Scientist: How does a binder grip a helical surface where carboxylates, costly to take out of water, sit beside an alanine and a tyrosine? That is the problem on the addiction module toxin RelE from the Bacteroidota/Chlorobiota group.

The target is: MGHGRKPLYFHPSCEKDYKALSDDVQADAGYNLDLVQQGKAPEVSFGPLHSLGSGVMELRLDEDTDTYRVVYVAKFSEAVFVLDAFKKKSPTGSRFPKNITERIRQRYEQARRMNEQLSK

The starting nanobody, numbered sequentially, is: QVQLQESGGGLVQAGDSLRLSCAASGRTDSINYMGWFRQAPGKEREFVAGISWSGGSTHYADFVKGRFTISRDNVKNTVYLQMNSLKPEDTAVYYCAAATLLFISLSGEGFDYWGQGTQVTVSS

Structure prediction before any mutation:
């Protein structure tokens, strides 16, 4: 038993995008985010997105020929924050569009500030 | 509004197999995810396996991977847990649970409906 399970917060602008994912993708993401809340590694493909913020991670989810990303940060002391969820337009490309990277950076800073306030 | 009925529990020997069933009735169109949990005496309830209602996604706790298989019969609204290579440490009451949301918690939070439980006892 760890030191408890961290709560999970969705950035307010992210929840709609997460719910627009298919039921199976949401179930896979939800299961893996629960592992992350416990301090465990995801069971799906995942990796860091260092350029978007310290500790920013992505889950890589596939359904049929489509590829999806759920972007989160779990390194903060008070909670796991989900920053973005989207279908990747180019499943073979490694870069995200600038509009997506810019919004993730902004949401990361908002989550970092919220975590700082929660830790007071 | 959703009723879950479990069956298939019993007393078996180590190495044996059992198949648990969980039949869902009532407002089953509201179900998005089905799970199996277990609780041994003096221990916390723990997640065993889960399946999305569509059947496209399955999940397993580490302690049962490779031995247990969850599946769904869409026609009968029934979820099965095939338990192979049973060990004495698998002895527990097994509970079926259903969630109407796709945000799940492996502690059982977010599961709205629960079965009565079925005892599985594995003797050495």
């Amino acid at each position: 038993m760890g030191h408890g399970r961290k709560p999970l917060y969705f950035h307010p602008s992210c929840e709609k995008d997460y719910k627009a994912l298919s039921d199976d993708v949401q179930a896979d993401a939800g299961y893996n985010l629960d592992l992350v809340q416990q301090g465990k590694a995801p069971e799906v493909s995942f990796g860091p997105l260092h350029s978007l913020g310290s500790g920013v991670m992505e889950l890589r989810l596939d359904e049929d020929t489509d590829t999806y990303r759920v972007v989160y940060v779990a390194k903060f002391s008070e909670a796991v924050f989900v920053l973005d969820a989207f279908k990747k337009k180019s499943p073979t490309g490694s870069r995200f569009p600038k509009n997506i990277t810019e919004r993730i950076r902004q949401r990361y800073e908002q989550a970092r500030r919220m975590n700082e306030q929660l830790s007071k | 509004q959703v009723q879950l009925q479990e069956s298939g529990g019993g007393l078996v020997q180590a190495g044996d197999s059992l198949r648990l069933s969980c039949a869902a009735s009532g407002r089953t169109d509201s179900i998005n995810y089905m799970g199996w949990f277990r609780q041994a005496p003096g221990k916390e309830r723990e997640f065993v396996a889960g399946i999305s209602w569509s059947g496209g996604s399955t999940h397993y706790a580490d302690f049962v991977k490779g031995r247990f298989t969850i599946s769904r019969d869409n026609v009968k609204n029934t979820v099965y847990l095939q338990m192979n290579s049973l060990k004495p440490e698998d002895t527990a009451v097994y509970y079926c649970a259903a969630a109407t949301l796709l945000f799940i918690s492996l502690s059982g939070e977010g599961f709205d409906y629960w079965g009565q439980g079925t005892q599985v006892t594995v003797s050495s």

Colleague: Every structure and binding outcome here is computed, not measured. Initially, the binder's CDR2 hydrogen-bonds to target D24 and D28, while CDR3 lies against target Q26, Y31 and D34.

Scientist: Explain what S57→H, in the binder's CDR2, does to binding.

Colleague: It impairs predicted binding. Histidine keeps serine's hydrogen bonds to target D28 and the D24 backbone and adds packing against both, so the contacts don't explain the loss. Serine stays.

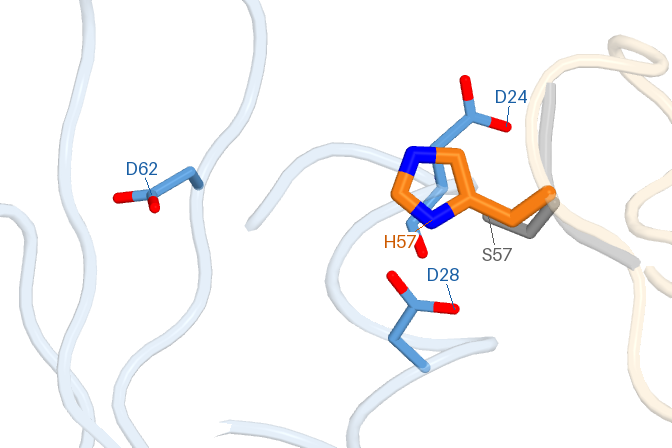
S57→H beside target D24 and D28, with the old side chain gray, the new orange and target residues blue. The close-ups each come from a single predicted structure, whose polar contacts are dashed; some don't hold up in repeat predictions, and the text doesn't count them.

Scientist: Is the effect of I104→H, in CDR3, positive, negative or null?

Colleague: Positive for predicted affinity. Isoleucine rests on target Y31, whereas histidine lies against target L8 and F10, and binder L102 reaches target F10 and Y18. The loop may profit from that hydrophobic patch. This mutant becomes the parent sequence.

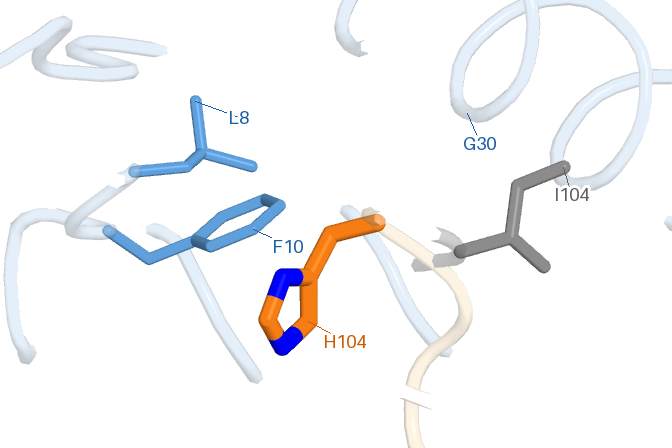
I104→H with target L8, F10 and G30, the old binder overlaid on the new pose.

Scientist: Does S54→T + L106→I + S107→D improve binding, or is it a liability?

Colleague: It's a major predicted liability, with no reliable pose. In the parent sequence, S54 hydrogen-bonds to target D24, L106 touches target Y31 and D34, and S107 grazes D34. An aspartate there might be repelled, but the mutations can't be separated.

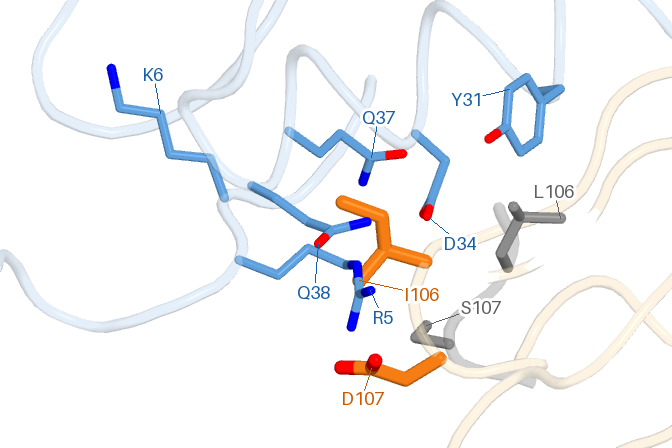
L106→I + S107→D overlaid on the earlier pose, near target R5, Y31 and D34.

Scientist: Is Y33→N + S105→G an upgrade over the parent sequence?

Colleague: No, it's a steep predicted downgrade, again without a dependable pose. Binder Y33, in CDR1, covers target A27, while S105 only brushes target D34. Losing the ring or loosening CDR3 could be responsible.

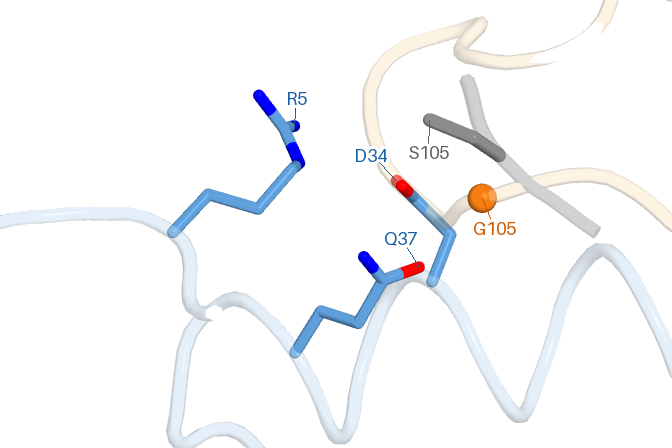
S105→G overlaid on the earlier pose, near target R5, D34 and Q37.

Scientist: What happens when the binder carries N32→T + S52→V?

Colleague: Predicted binding deteriorates. Threonine loses asparagine's faint contact with target D23, and valine swaps serine's hydrogen bond to target D24 for packing on both aspartates. Binder S57 also releases target D28, which may contribute.

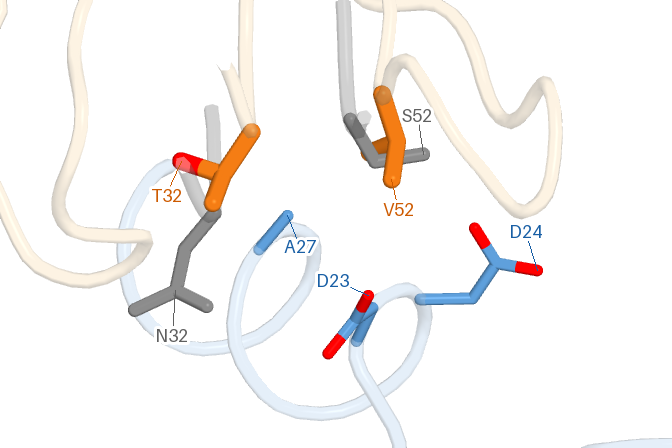
N32→T + S52→V near target D23, D24 and A27.

Scientist: Does N32→K improve complementarity?

Colleague: Yes, predicted binding improves greatly. Where asparagine hardly reaches target D23, lysine lies against it and forms a salt bridge, the likely source of the gain. Binder L102 also moves toward target D23 and Q26. K32 joins the parent sequence.

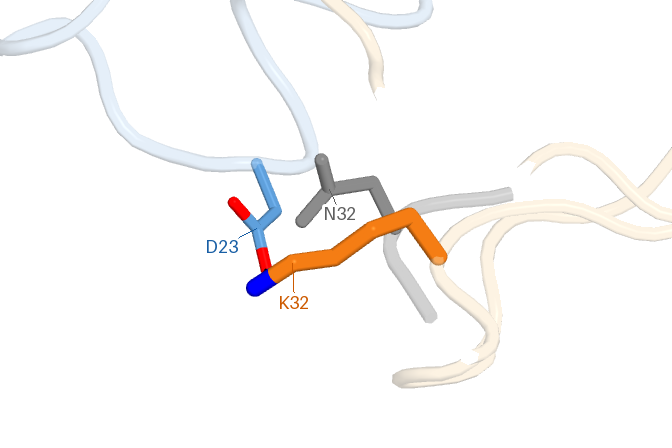
N32→K beside target D23.

Scientist: What does H59→F do in CDR2?

Colleague: It severely impairs predicted binding, and the pose becomes uncertain. Histidine sits against target A27 and Y31 and hydrogen-bonds to target D28. Phenylalanine offers a ring but no donor, probably leaving that carboxylate unsatisfied.

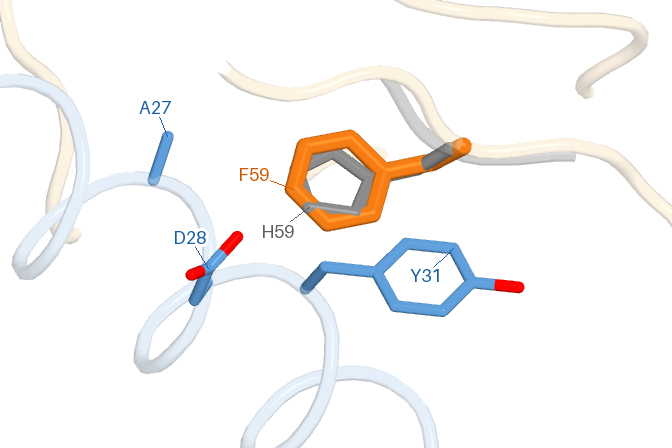
H59→F near target A27, D28 and Y31.

Scientist: How does H104→I + E109→G affect affinity?

Colleague: The predicted effect is essentially null. By now binder H104 only skims the target, as does isoleucine, and neither residue at 109 makes a lasting contact. Binder S105 trades a hydrogen bond to target Q37 for one to R5. The parent sequence stands.

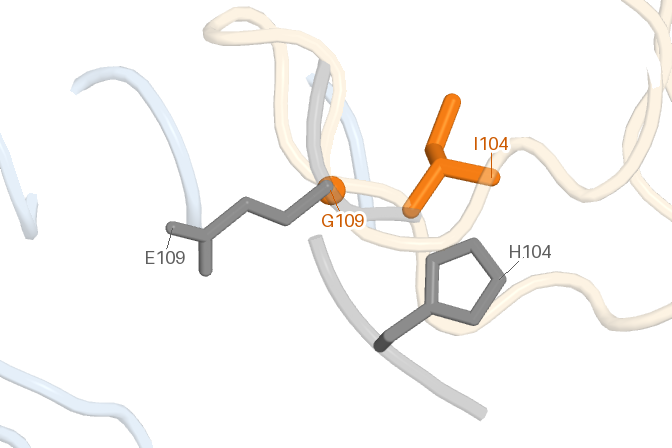
H104→I + E109→G, the old binder overlaid on the new pose.

Scientist: Is H104→I alone a help or a liability?

Colleague: Neither; it's about neutral in the predictions. Isoleucine settles on target A27, which binder L106 gives up for target D34. Histidine's earlier advantage apparently depends on context and fades once K32 is present. H104 stays.

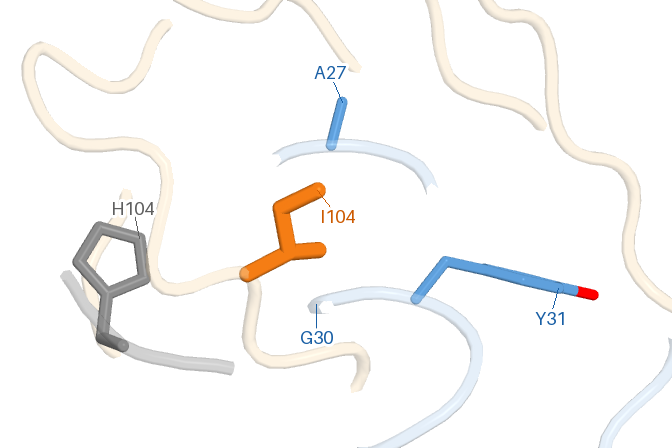
H104→I with target A27, G30 and Y31, the old binder overlaid on the new pose.

Scientist: Is S52→L + W53→L + L101→N an upgrade?

Colleague: Yes, a predicted upgrade, and all three carry forward. Binder L52 trades a hydrogen bond for packing on target D23 and D24, while S54 switches to D23 and the backbones of G56 and S57 bond to D24. Positions 53 and 101 make no steady contact. Valine packs similarly at 52 in a losing mutant, so leucine can't simply take the credit.

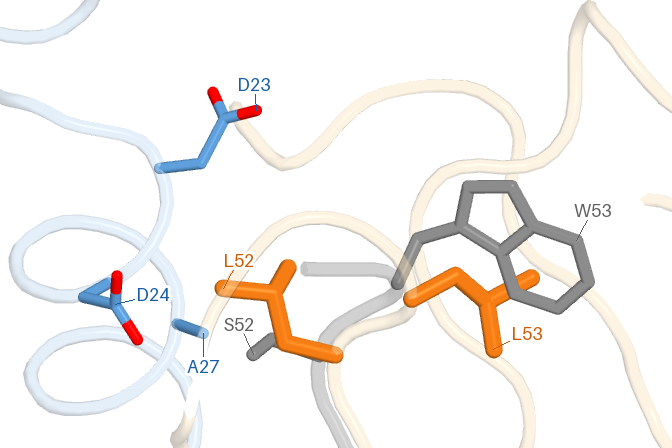
S52→L + W53→L near target D23, D24 and A27.

Scientist: What happens with S57→T + L102→F + S105→H?

Colleague: Predicted binding deteriorates sharply. Phenylalanine adds contact with target A27, but threonine drops the hydrogen bond to target D28, and histidine loses serine's hold on target L33, D34 and Q37. Binder K32's salt bridge and L106's backbone bond to target G30 also vanish. Perhaps the larger residues together unseat the loops.

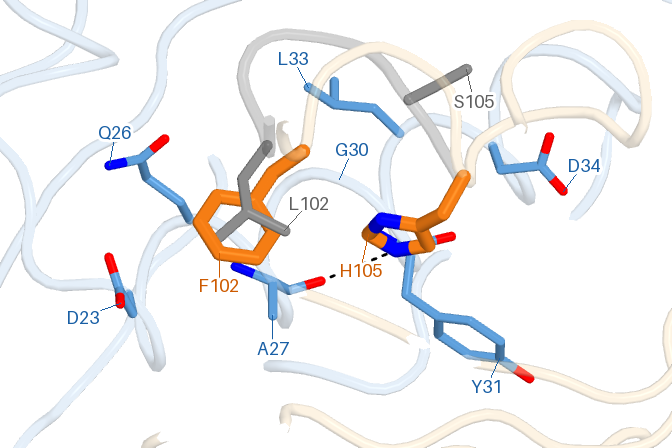
L102→F + S105→H near target Q26, A27, L33 and D34.

Scientist: Does H59→F improve complementarity in the present parent sequence?

Colleague: No, predicted binding worsens greatly. The binder adopts another pose, with phenylalanine against target P12, S13 and K16 instead of A27, D28 and Y31. That again suggests histidine helps anchor the orientation.

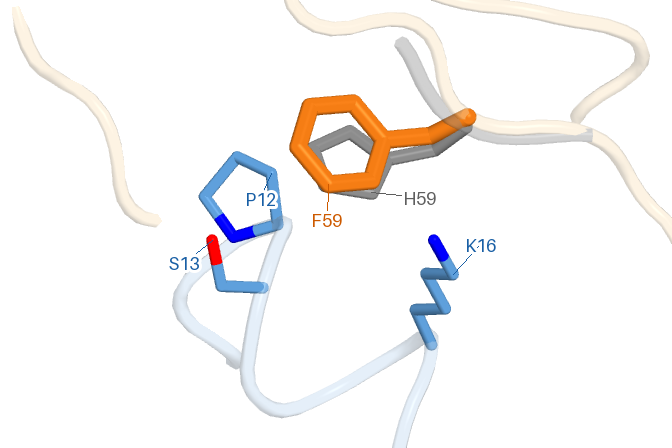
H59→F with target P12, S13 and K16, the old binder overlaid on the new pose.

Scientist: Explain what S57→Y does.

Colleague: It badly impairs predicted binding, leaving no trustworthy pose. Serine hydrogen-bonds to target D24 and D28. Tyrosine has a hydroxyl too, but holds it much farther out, and its ring probably doesn't fit.

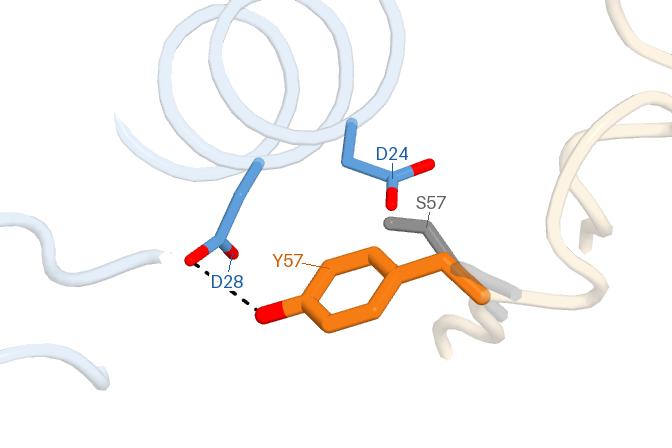
S57→Y near target D24 and D28.

Scientist: What is the effect of G56→P + G110→N on affinity?

Colleague: Positive in the predictions, so both enter the parent sequence. Proline replaces glycine's backbone hydrogen bond to target D24 with packing, while position 110 stays off the target. Binder S107 gains a hydrogen bond to target R5, though framework K65 loses its salt bridge with target E43. Replacing either glycine might steady its loop.

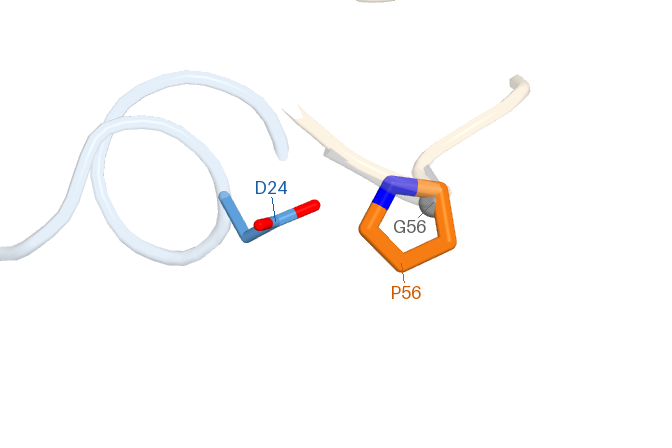
G56→P beside target D24.

Scientist: Does H104→I + L106→P help, or is it a liability?

Colleague: It's a serious predicted liability. Isoleucine reaches target A27, but proline loses leucine's contact there and its backbone bond to target G30. Binder K32's salt bridge breaks too. Since H104→I is neutral earlier, proline is the likelier cause.

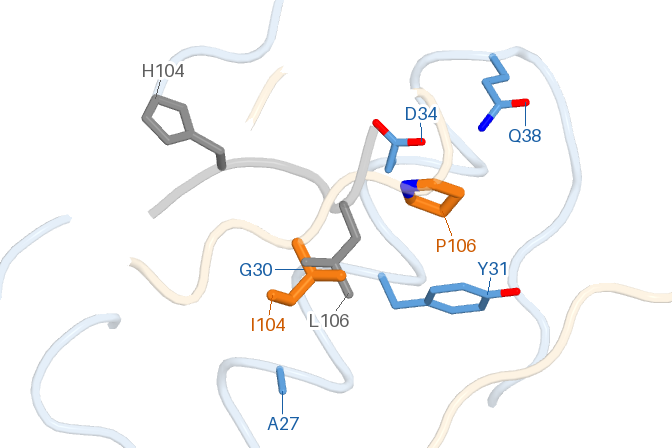
H104→I + L106→P with target A27, G30, Y31 and D34, the old binder overlaid on the new pose.

Scientist: Is S57→L + F103→I + E109→N an upgrade?

Colleague: No, a predicted downgrade. Leucine packs against target D24, A27 and D28 but forfeits the hydrogen bonds to D24. Binder F103 spans target F10, E15, Y18 and K19, whereas isoleucine misses both aromatics. Position 109 loses only a glancing contact, so the other two seem more suspect.

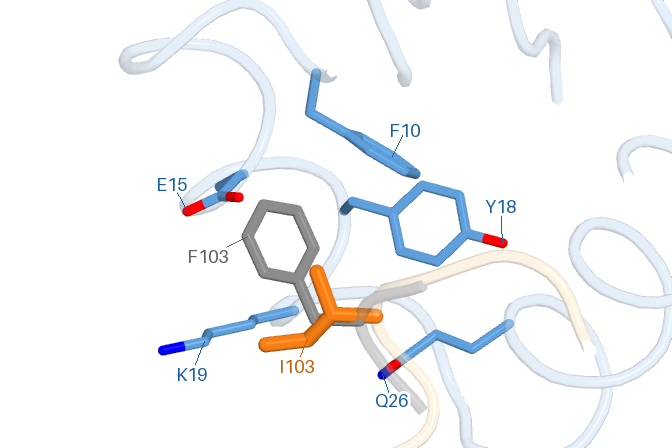
F103→I near target F10, E15, Y18 and K19.

Scientist: What happens with L106→P alone?

Colleague: Predicted binding deteriorates steeply. Proline still touches target G30 and Y31 but loses A27 and the backbone bond to G30, plausibly because it lacks an amide hydrogen and constrains the loop. Neighboring binder S105 lets go of target L33 and Q37.

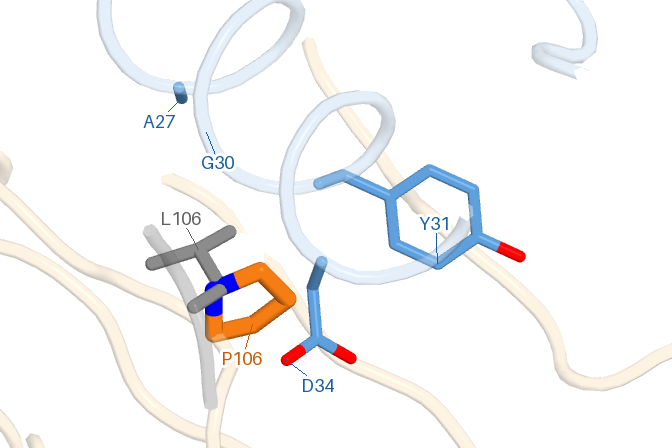
L106→P near target A27, G30, Y31 and D34.

Scientist: Does H59→R + F103→A improve complementarity?

Colleague: No, predicted binding worsens greatly. Arginine keeps histidine's packing and forms a salt bridge with target D28, while alanine loses phenylalanine's contacts with target F10 and E15. The missing ring may outweigh the charge pair, though neither mutation is isolated.

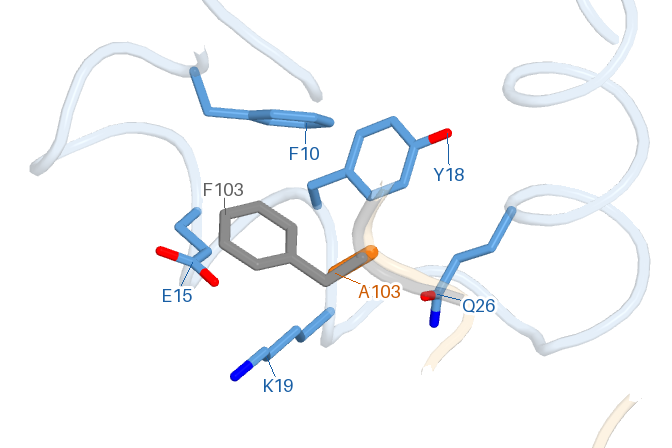
F103→A near target F10, E15, Y18 and K19.

Scientist: Which design is best overall?

Colleague: The one carrying N32→K + S52→L + W53→L + G56→P + L101→N + I104→H + G110→N. Its predicted binding is far better than the start's, with a confidently modeled interface.

Its sequence is: QVQLQESGGGLVQAGDSLRLSCAASGRTDSIKYMGWFRQAPGKEREFVAGILLSGPSTHYADFVKGRFTISRDNVKNTVYLQMNSLKPEDTAVYYCAAATNLFHSLSGENFDYWGQGTQVTVSS

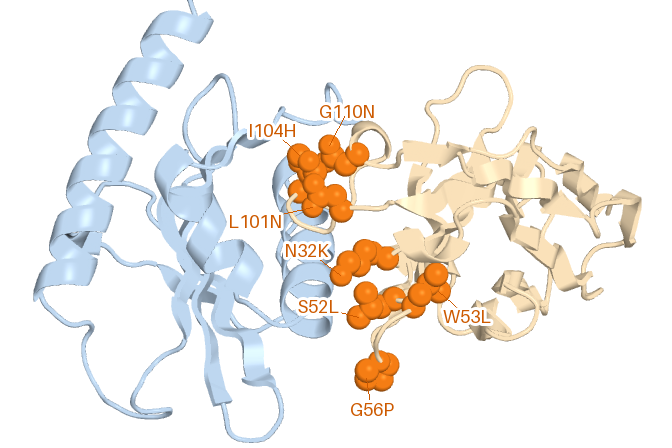
The final complex, target pale blue and binder pale orange, with side chains that differ from the start as orange spheres.

Scientist: So what does this target want from a binder?

Colleague: The predictions favor specific partners for its aspartates: a lysine at binder 32 for target D23, a small serine at 57 for D24, and a hydrogen-bonding histidine at 59 for D28. Binder L52 and P56 pack alongside, though neither is tested alone.

They also favor retaining binder Y33 over target A27, an aromatic at 103 against target F10 and Y18, serine at 105 for target Q37, and leucine at 106, covering target A27 and Y31 with its backbone bonded to G30. Binder 104 accepts histidine or isoleucine once K32 is present.

They disfavor phenylalanine at 59, proline at 106, larger residues at 57 and, less certainly, smaller ones at 103. Extra packing or a new salt bridge alone doesn't guarantee better predicted binding.